A histidine on one helix of Austinoid biosynthesis clusters protein S, from Penicillium brasilianum, sits at the heart of the site this nanobody is designed to cover. A leucine lies about a turn further along, a nearby strand offers a phenylalanine, and another helix adds both nonpolar and polar side chains.

Target sequence: MSIRERLLATVSQYIAAYNEFDPSAMKTVRTPTCLSHGIAPTCKFTQSVEEHTRHMMLSRGVFRSVNASIVDDDTTVVDEVSRHVVVKVKIRCETTVGPYENEAIFIMAMDEEGALVDGIFQFLDTARFQQFQGRLDEAQESKN

Starting nanobody: EVQLVESGGGLVQAGGSLRLSCVASGIKLNTLFQAWYRQPPGNERDWVATIAVVDADYADSVKGRFTVSRDNAKNTLYLQMNSLEPEDTATYYCWDKYQDIWGQGTLVTVSS

All structures and changes in binding described here come from computation, with nothing measured at the bench.

At the start, the binder's CDR1 reaches from target H55 to the helix bearing target F129, Q133, L136 and D137. CDR2 gathers around target L58, CDR3 lies over target F45, and the framework meets target E51 and R54. Each mutant is made from the running best, initially this starting design, and compared with it. Replacements are always in the binder.

The first mutant carries F33L in CDR1, where the phenylalanine rests against target H55, L58 and S59. Predicted affinity is lower. Leucine keeps only the contact with H55, which suggests that a broad, flat ring covers this stretch of helix better than a smaller aliphatic side chain.

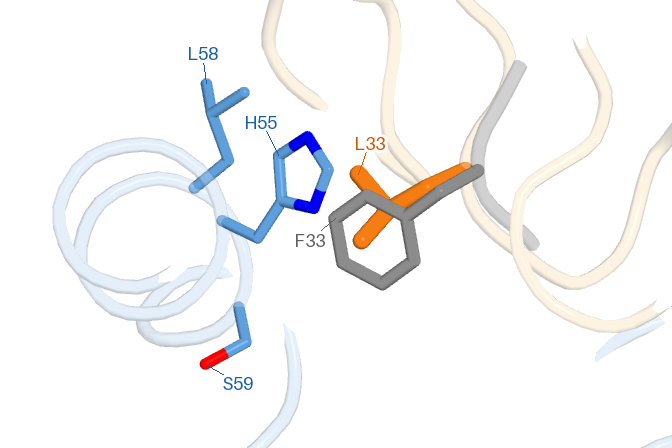
F33L is shown with the old side chain in gray, the new one in orange, and target H55, L58 and S59 in blue. Only one of the repeated predictions is pictured each time, with dashes for its possible hydrogen bonds; only those that persist from model to model count as bonds in the text.

In CDR2, T50Q lengthens a threonine that touches target L58. This mutant is far less likely to bind, by the model. It cannot be placed reliably on the target, so there are no new contacts to read. A long polar side chain may be hard to fit beside the nonpolar leucine.

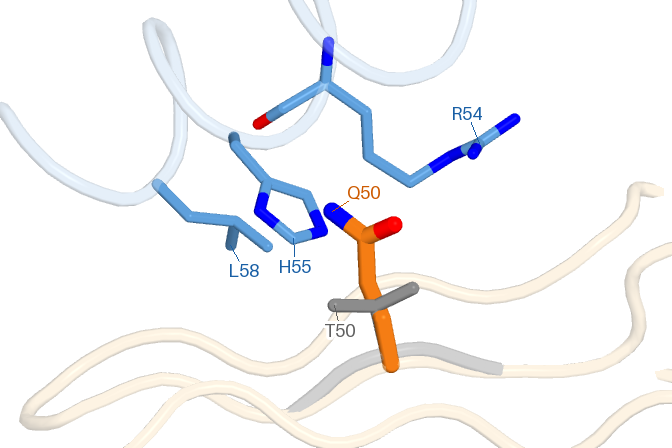
T50Q is laid onto the earlier design's pose, beside target R54, H55 and L58.

The next mutant pairs L32A with D100L. Binder L32 meets target F129 and Q133, while D100, in CDR3, touches target F45. Predicted affinity is about the same, and neither replacement is kept. The alanine has no lasting contact, whereas the new leucine lies against target K44 and F45. Elsewhere, the backbone of binder T31 gains a hydrogen bond to target Q133, while binder N30 and F33 lose packing against target D137 and L58, respectively. Gains and losses may cancel, or both replacements may matter little.

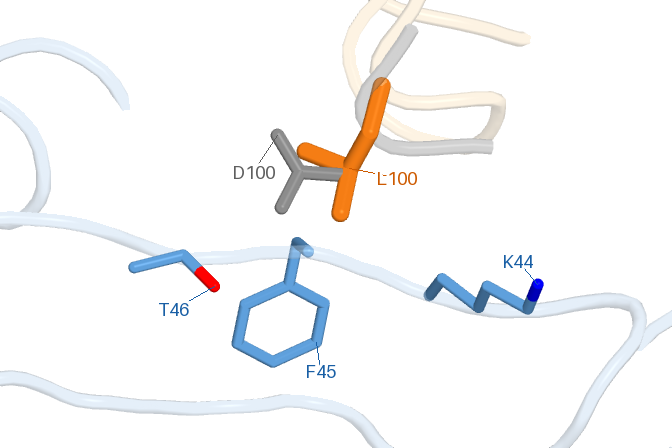
D100L appears with target K44, F45 and T46.

F33W and Y98F together alter two aromatic residues. Binder F33 covers target H55, L58 and S59; Y98 sits against target C43, F45 and F129 and shares a backbone-to-backbone hydrogen bond with target K44. The pair is predicted to destabilize the complex severely. No dependable pose emerges. Tryptophan could be too bulky for the helix surface, but this mutant cannot separate the two replacements.

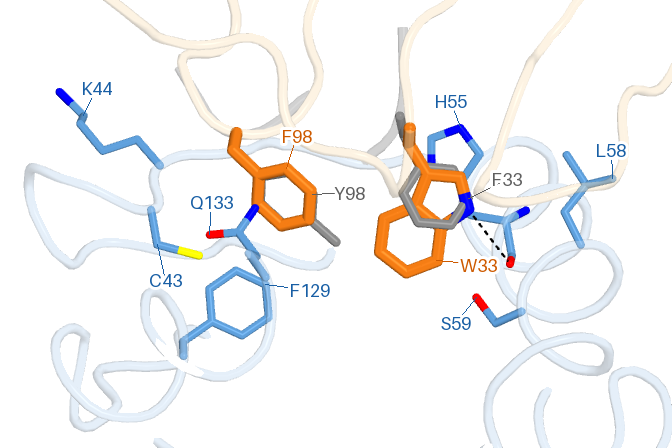
Y98F and F33W are drawn among target C43, K44, H55, L58, S59, F129 and Q133.

F33V puts valine in place of the ring that spans target H55, L58 and S59. Predicted affinity falls sharply, and the binder's position becomes uncertain. Valine is short and branches close to the backbone, so it probably reproduces the ring's shape even less well than leucine does.

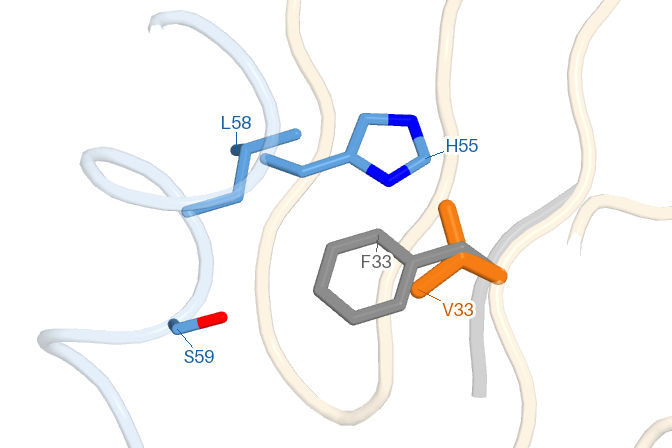
F33V is overlaid on the earlier design's pose, with target H55, L58 and S59.

In CDR3, K97F is combined with Y98F. The lysine touches target F45 and H55 and forms a hydrogen bond to the histidine; the tyrosine meets target C43, F45 and F129, along with the backbone of K44. By the model, this mutant is more likely to bind, and it becomes the running best. Binder F97 gives up the hydrogen bond but keeps both neighbors and adds target Q47. Binder F98 preserves the tyrosine's contacts, while N30 stops packing against target D137.

A ring plausibly suits the space between target F45 and H55 better than a flexible, charged lysine, although neither replacement is tested alone. Since Y98F is tolerated here, suspicion for the earlier pair shifts toward F33W.

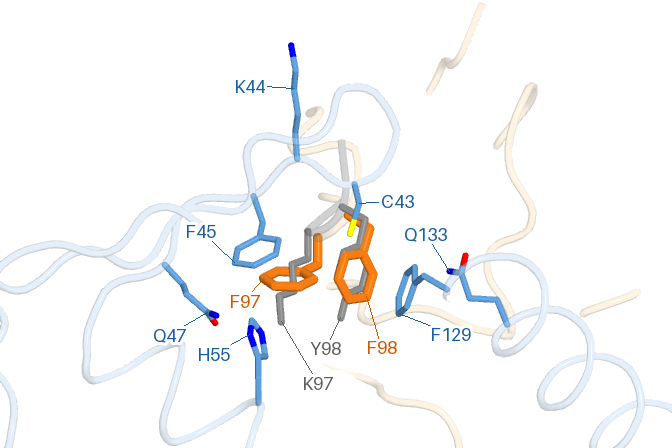
K97F and Y98F are shown with target C43, K44, F45, Q47, H55, F129 and Q133.

With both phenylalanines carried forward, N30S shortens a CDR1 residue that now only grazes target D137 and Q140. Predicted affinity is essentially unchanged, so the asparagine stays. Serine brushes target Q133 and D137; binder L32 gains target L136, and binder V53 loses a backbone hydrogen bond to target Q140. Such a loosely engaged position probably contributes little with either side chain.

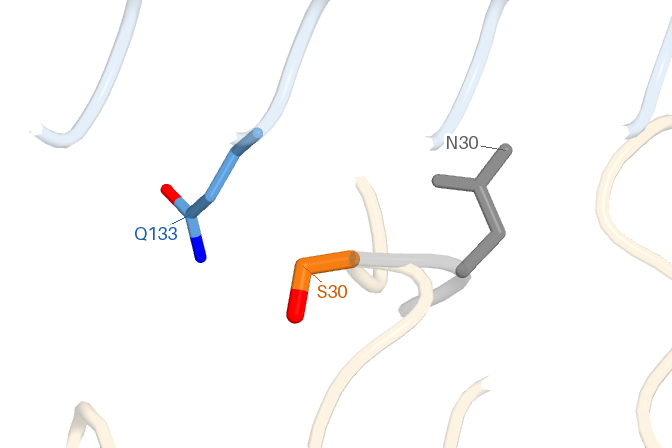
N30S is shown near target Q133, with the old binder laid onto the new pose.

D100F introduces a ring where the aspartate makes only glancing contact with target K44 and T46. The replacement is predicted to destabilize the complex. Phenylalanine does settle against target T46, so the contacts do not explain the decline. Added contact alone is an unreliable guide.

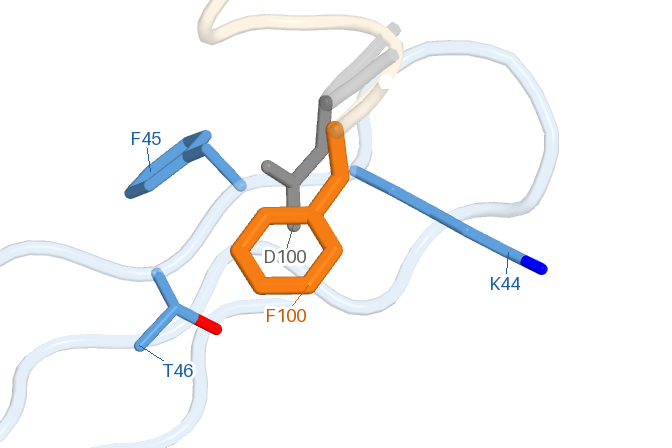
D100F appears beside target K44, F45 and T46.

F33A removes a ring whose only steady partner in the running best is target H55. The model makes this mutant less likely to bind. Alanine still touches H55, but CDR3 rearranges its contacts: binder W95 loses target H55 and F97 loses target F45, while binder F98 and D100, respectively, pick them up. The ring may therefore help position the neighboring loop. The penalty is milder than with valine, though in a different background, so size alone seems an incomplete explanation.

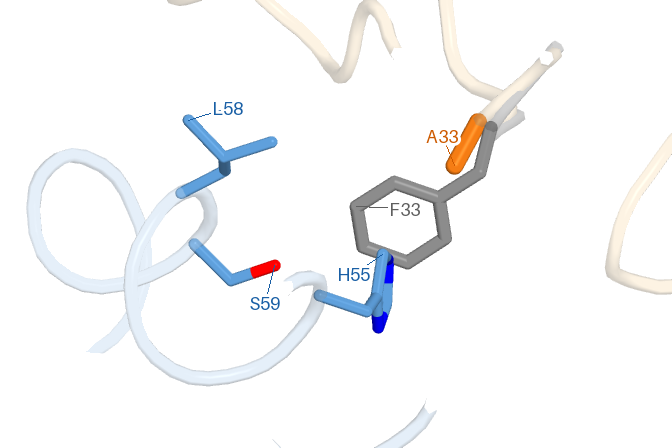
F33A is drawn with target H55, L58 and S59.

The next mutant makes V54L and D57Y in CDR2, where the valine lies against target G61 and the aspartate against target L58. Predicted affinity is much lower, and the model finds no convincing arrangement of the two proteins. Both replacements add bulk and may crowd the helix, but either could be responsible.

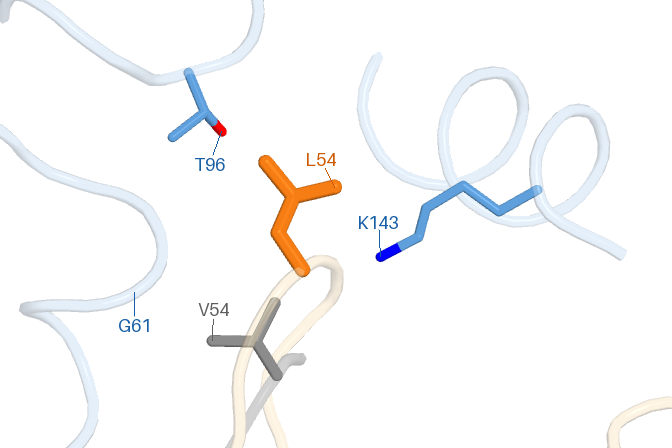
V54L is shown with target G61, T96 and K143.

In the same loop, D55M replaces an aspartate that just skims target L58 and G61. Binding becomes far less likely, by the model, with no trustworthy pose to inspect. The aspartate's faint contacts do not account for so large an effect. Aspartates often support tight turns, and this one may help shape CDR2.

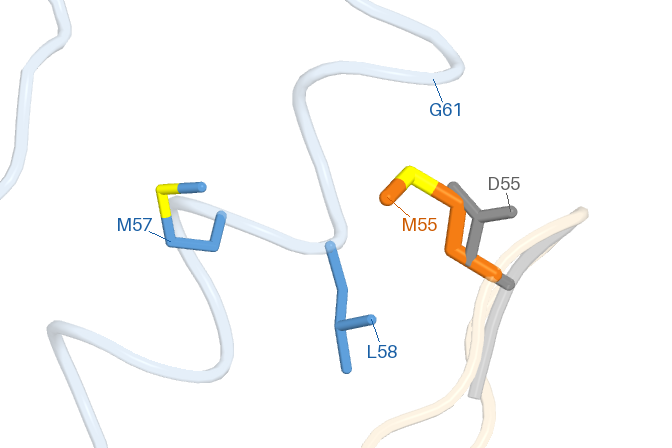
D55M appears near target M57, L58 and G61.

Q99N trims one methylene from a CDR3 glutamine that lightly touches target T42 and K44. Predicted affinity is higher, and the replacement joins the running best. The asparagine itself only grazes K44. Farther away, binder N30 gains contact with target Q133 and L32 with target L136, while the backbone hydrogen bond from binder V53 to target Q140 disappears. A subtle change in how the binder sits is a possible cause, since the local contacts offer none.

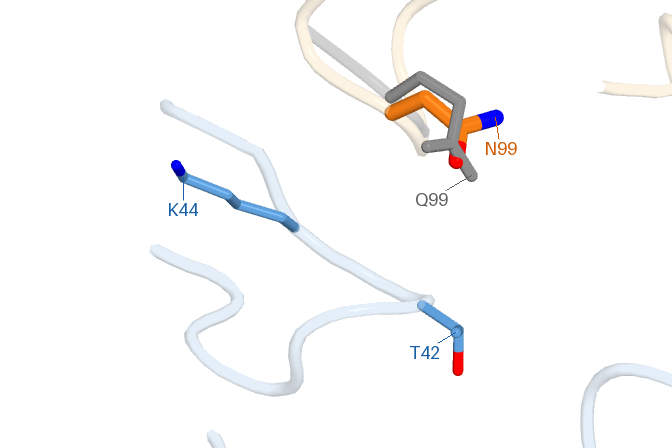
Q99N is drawn beside target T42 and K44.

F33S places a small polar group where the phenylalanine leans on target H55. This is predicted to destabilize the complex. Serine retains that contact, but binder W95, F97 and F98 lose target H55, F45 and C43, respectively. Binder W95 and F97 now reach target E51, and binder N30 forms a hydrogen bond to target Q133, apparently without making up the difference. As with alanine, removing the ring seems to disturb the packing of CDR3.

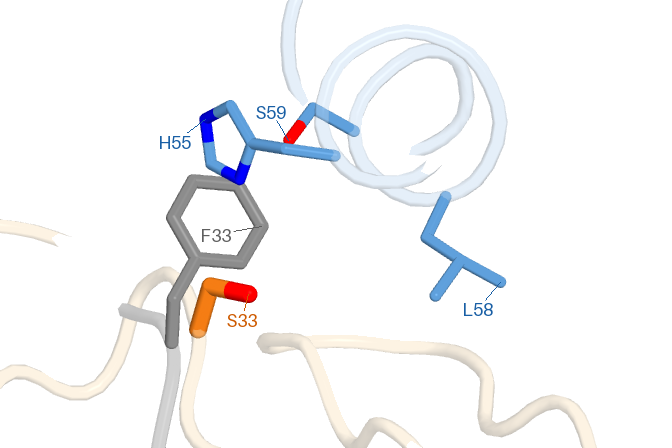
F33S is shown against target H55, L58 and S59.

L32V and D55L come as a pair. Binder L32 now rests on target F129 and L136, while binder D55 remains at the fringe of target L58 and G61. Predicted affinity drops steeply, leaving the bound arrangement unresolved. Because D55M alone has a similar effect, losing the aspartate could be enough, though a contribution from L32V cannot be excluded.

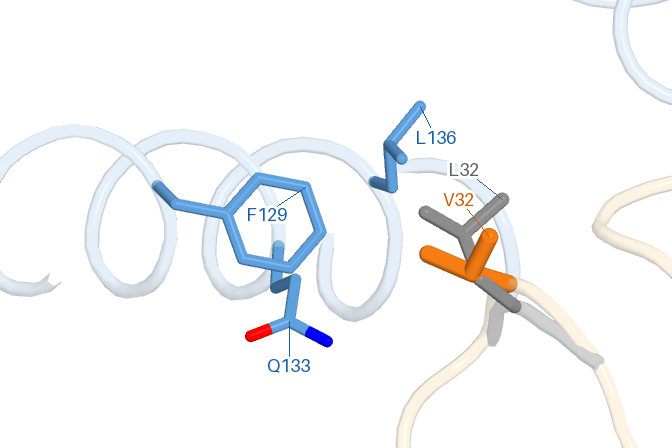
L32V appears with target F129, Q133 and L136.

V53K puts a long, positively charged side chain in CDR2, in place of a valine that touches target V62. The mutant is much less likely to bind, by the model, and has no well-defined placement. The likely difficulty is that a compact nonpolar contact offers little room for lysine and little compensation for taking its charge out of water.

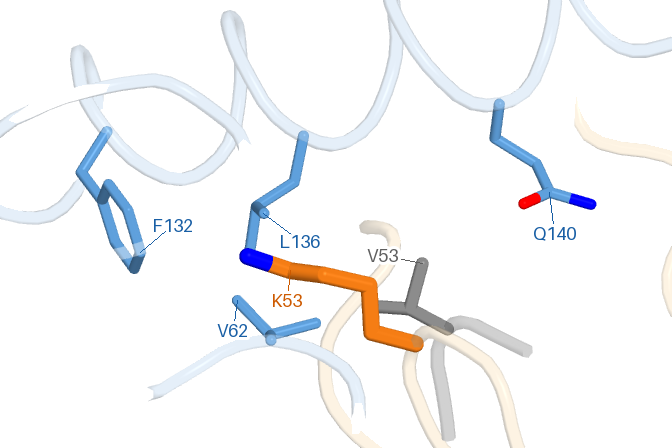
V53K is laid onto the earlier design's pose, among target V62, F132, L136 and Q140.

Q34L changes a CDR1 glutamine that has no consistent contact with the target. The replacement is predicted to stabilize the complex and is carried into the running best. Leucine has no steady target contact either. However, the backbone of binder T31 gains a hydrogen bond to target Q133 as N30 loses its packing there, binder W95 trades target H55 for E51, and binder D100 gains target K44. This position usually faces a nanobody's core, so leucine may improve the packing beneath the loops.

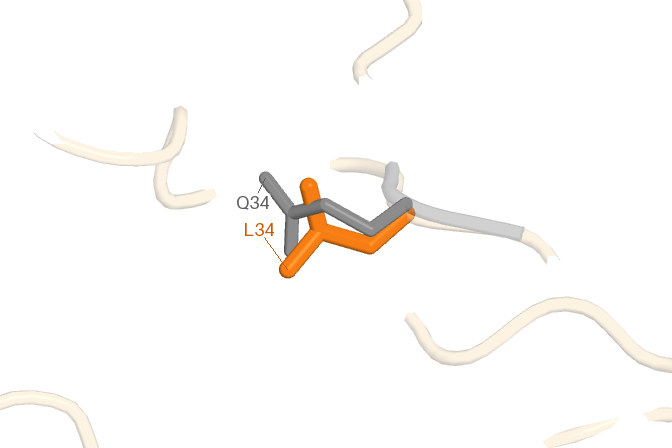
Q34L is shown with no target residue close enough to be drawn.

L32R brings a charge to the position that lies against target F129 and L136. Predicted affinity is far lower. Arginine leaves both residues and merely brushes target Q133. Binder K28 switches its salt bridge from target D137 to E141, binder T31 loses its hydrogen bond to Q133, and binder W95 loses target E51. Alanine is tolerated here, at least alongside D100L, so a large charged group at a nonpolar patch is probably more damaging than the loss of leucine itself.

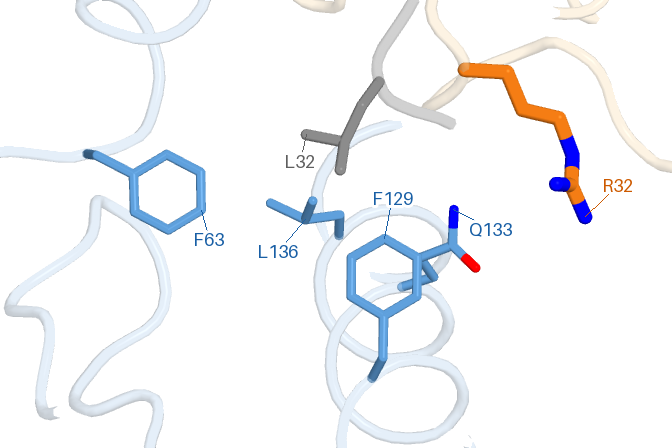
L32R is drawn with target F63, F129, Q133 and L136.

V54Q and D100W replace a valine touching target G61 and an aspartate touching target K44 and F45. By the model, the pair makes binding less likely. Glutamine only skirts target G61, Q140 and K143. Tryptophan keeps the aspartate's partners and adds target T46, and binder K28 gains packing against target D137. However, binder W95 loses target E51, and F98 loses its backbone hydrogen bond with target K44. A bulky ring may displace CDR3, which would fit the result for D100F, but V54Q may share the blame.

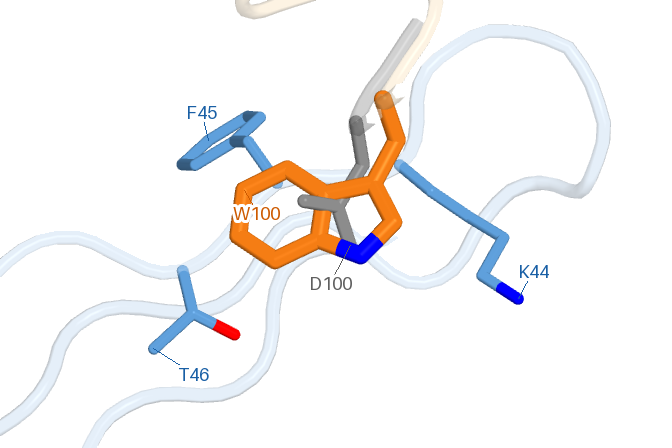
D100W appears beside target K44, F45 and T46.

The best design overall carries Q34L, K97F, Y98F and Q99N. Its predicted affinity is far higher than that of the starting nanobody, and its interface is modelled with confidence.

Final nanobody: EVQLVESGGGLVQAGGSLRLSCVASGIKLNTLFLAWYRQPPGNERDWVATIAVVDADYADSVKGRFTVSRDNAKNTLYLQMNSLEPEDTATYYCWDFFNDIWGQGTLVTVSS

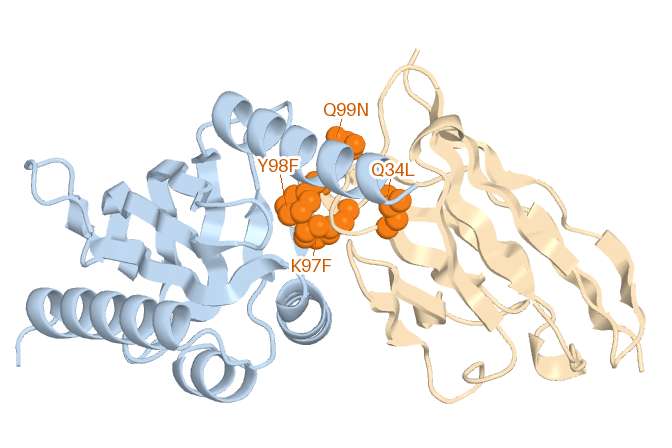
The whole final complex is shown with the target in pale blue, the binder in pale orange, and the side chains that differ from the start as orange spheres.

For this target, the predictions favor an aromatic center. Binder F97 lies against target F45, Q47 and H55, while F98 covers target C43, F45 and F129 and pairs its backbone with target K44. Binder position 33, facing target H55, does best with phenylalanine: every smaller residue tried lowers predicted affinity, as does the mutant containing tryptophan.

Around that center, the favored design keeps binder L32 on target F129 and L136, and compact CDR2 side chains, with T50 and A52 on target L58, V53 on target V62 and V54 on target G61. Polar links from binder K28, T31 and Y37 to target D137, Q133 and E51, respectively, complete the modelled interface, though none is tested directly. Residues with little or no contact matter too, with the predictions preferring L34, D55 and N99 in the binder.

The predictions argue against long, positively charged side chains at binder positions 32 and 53, extra bulk in CDR2, hydrophobic replacements for D55, and large rings at position 100, even when those rings touch more of the target.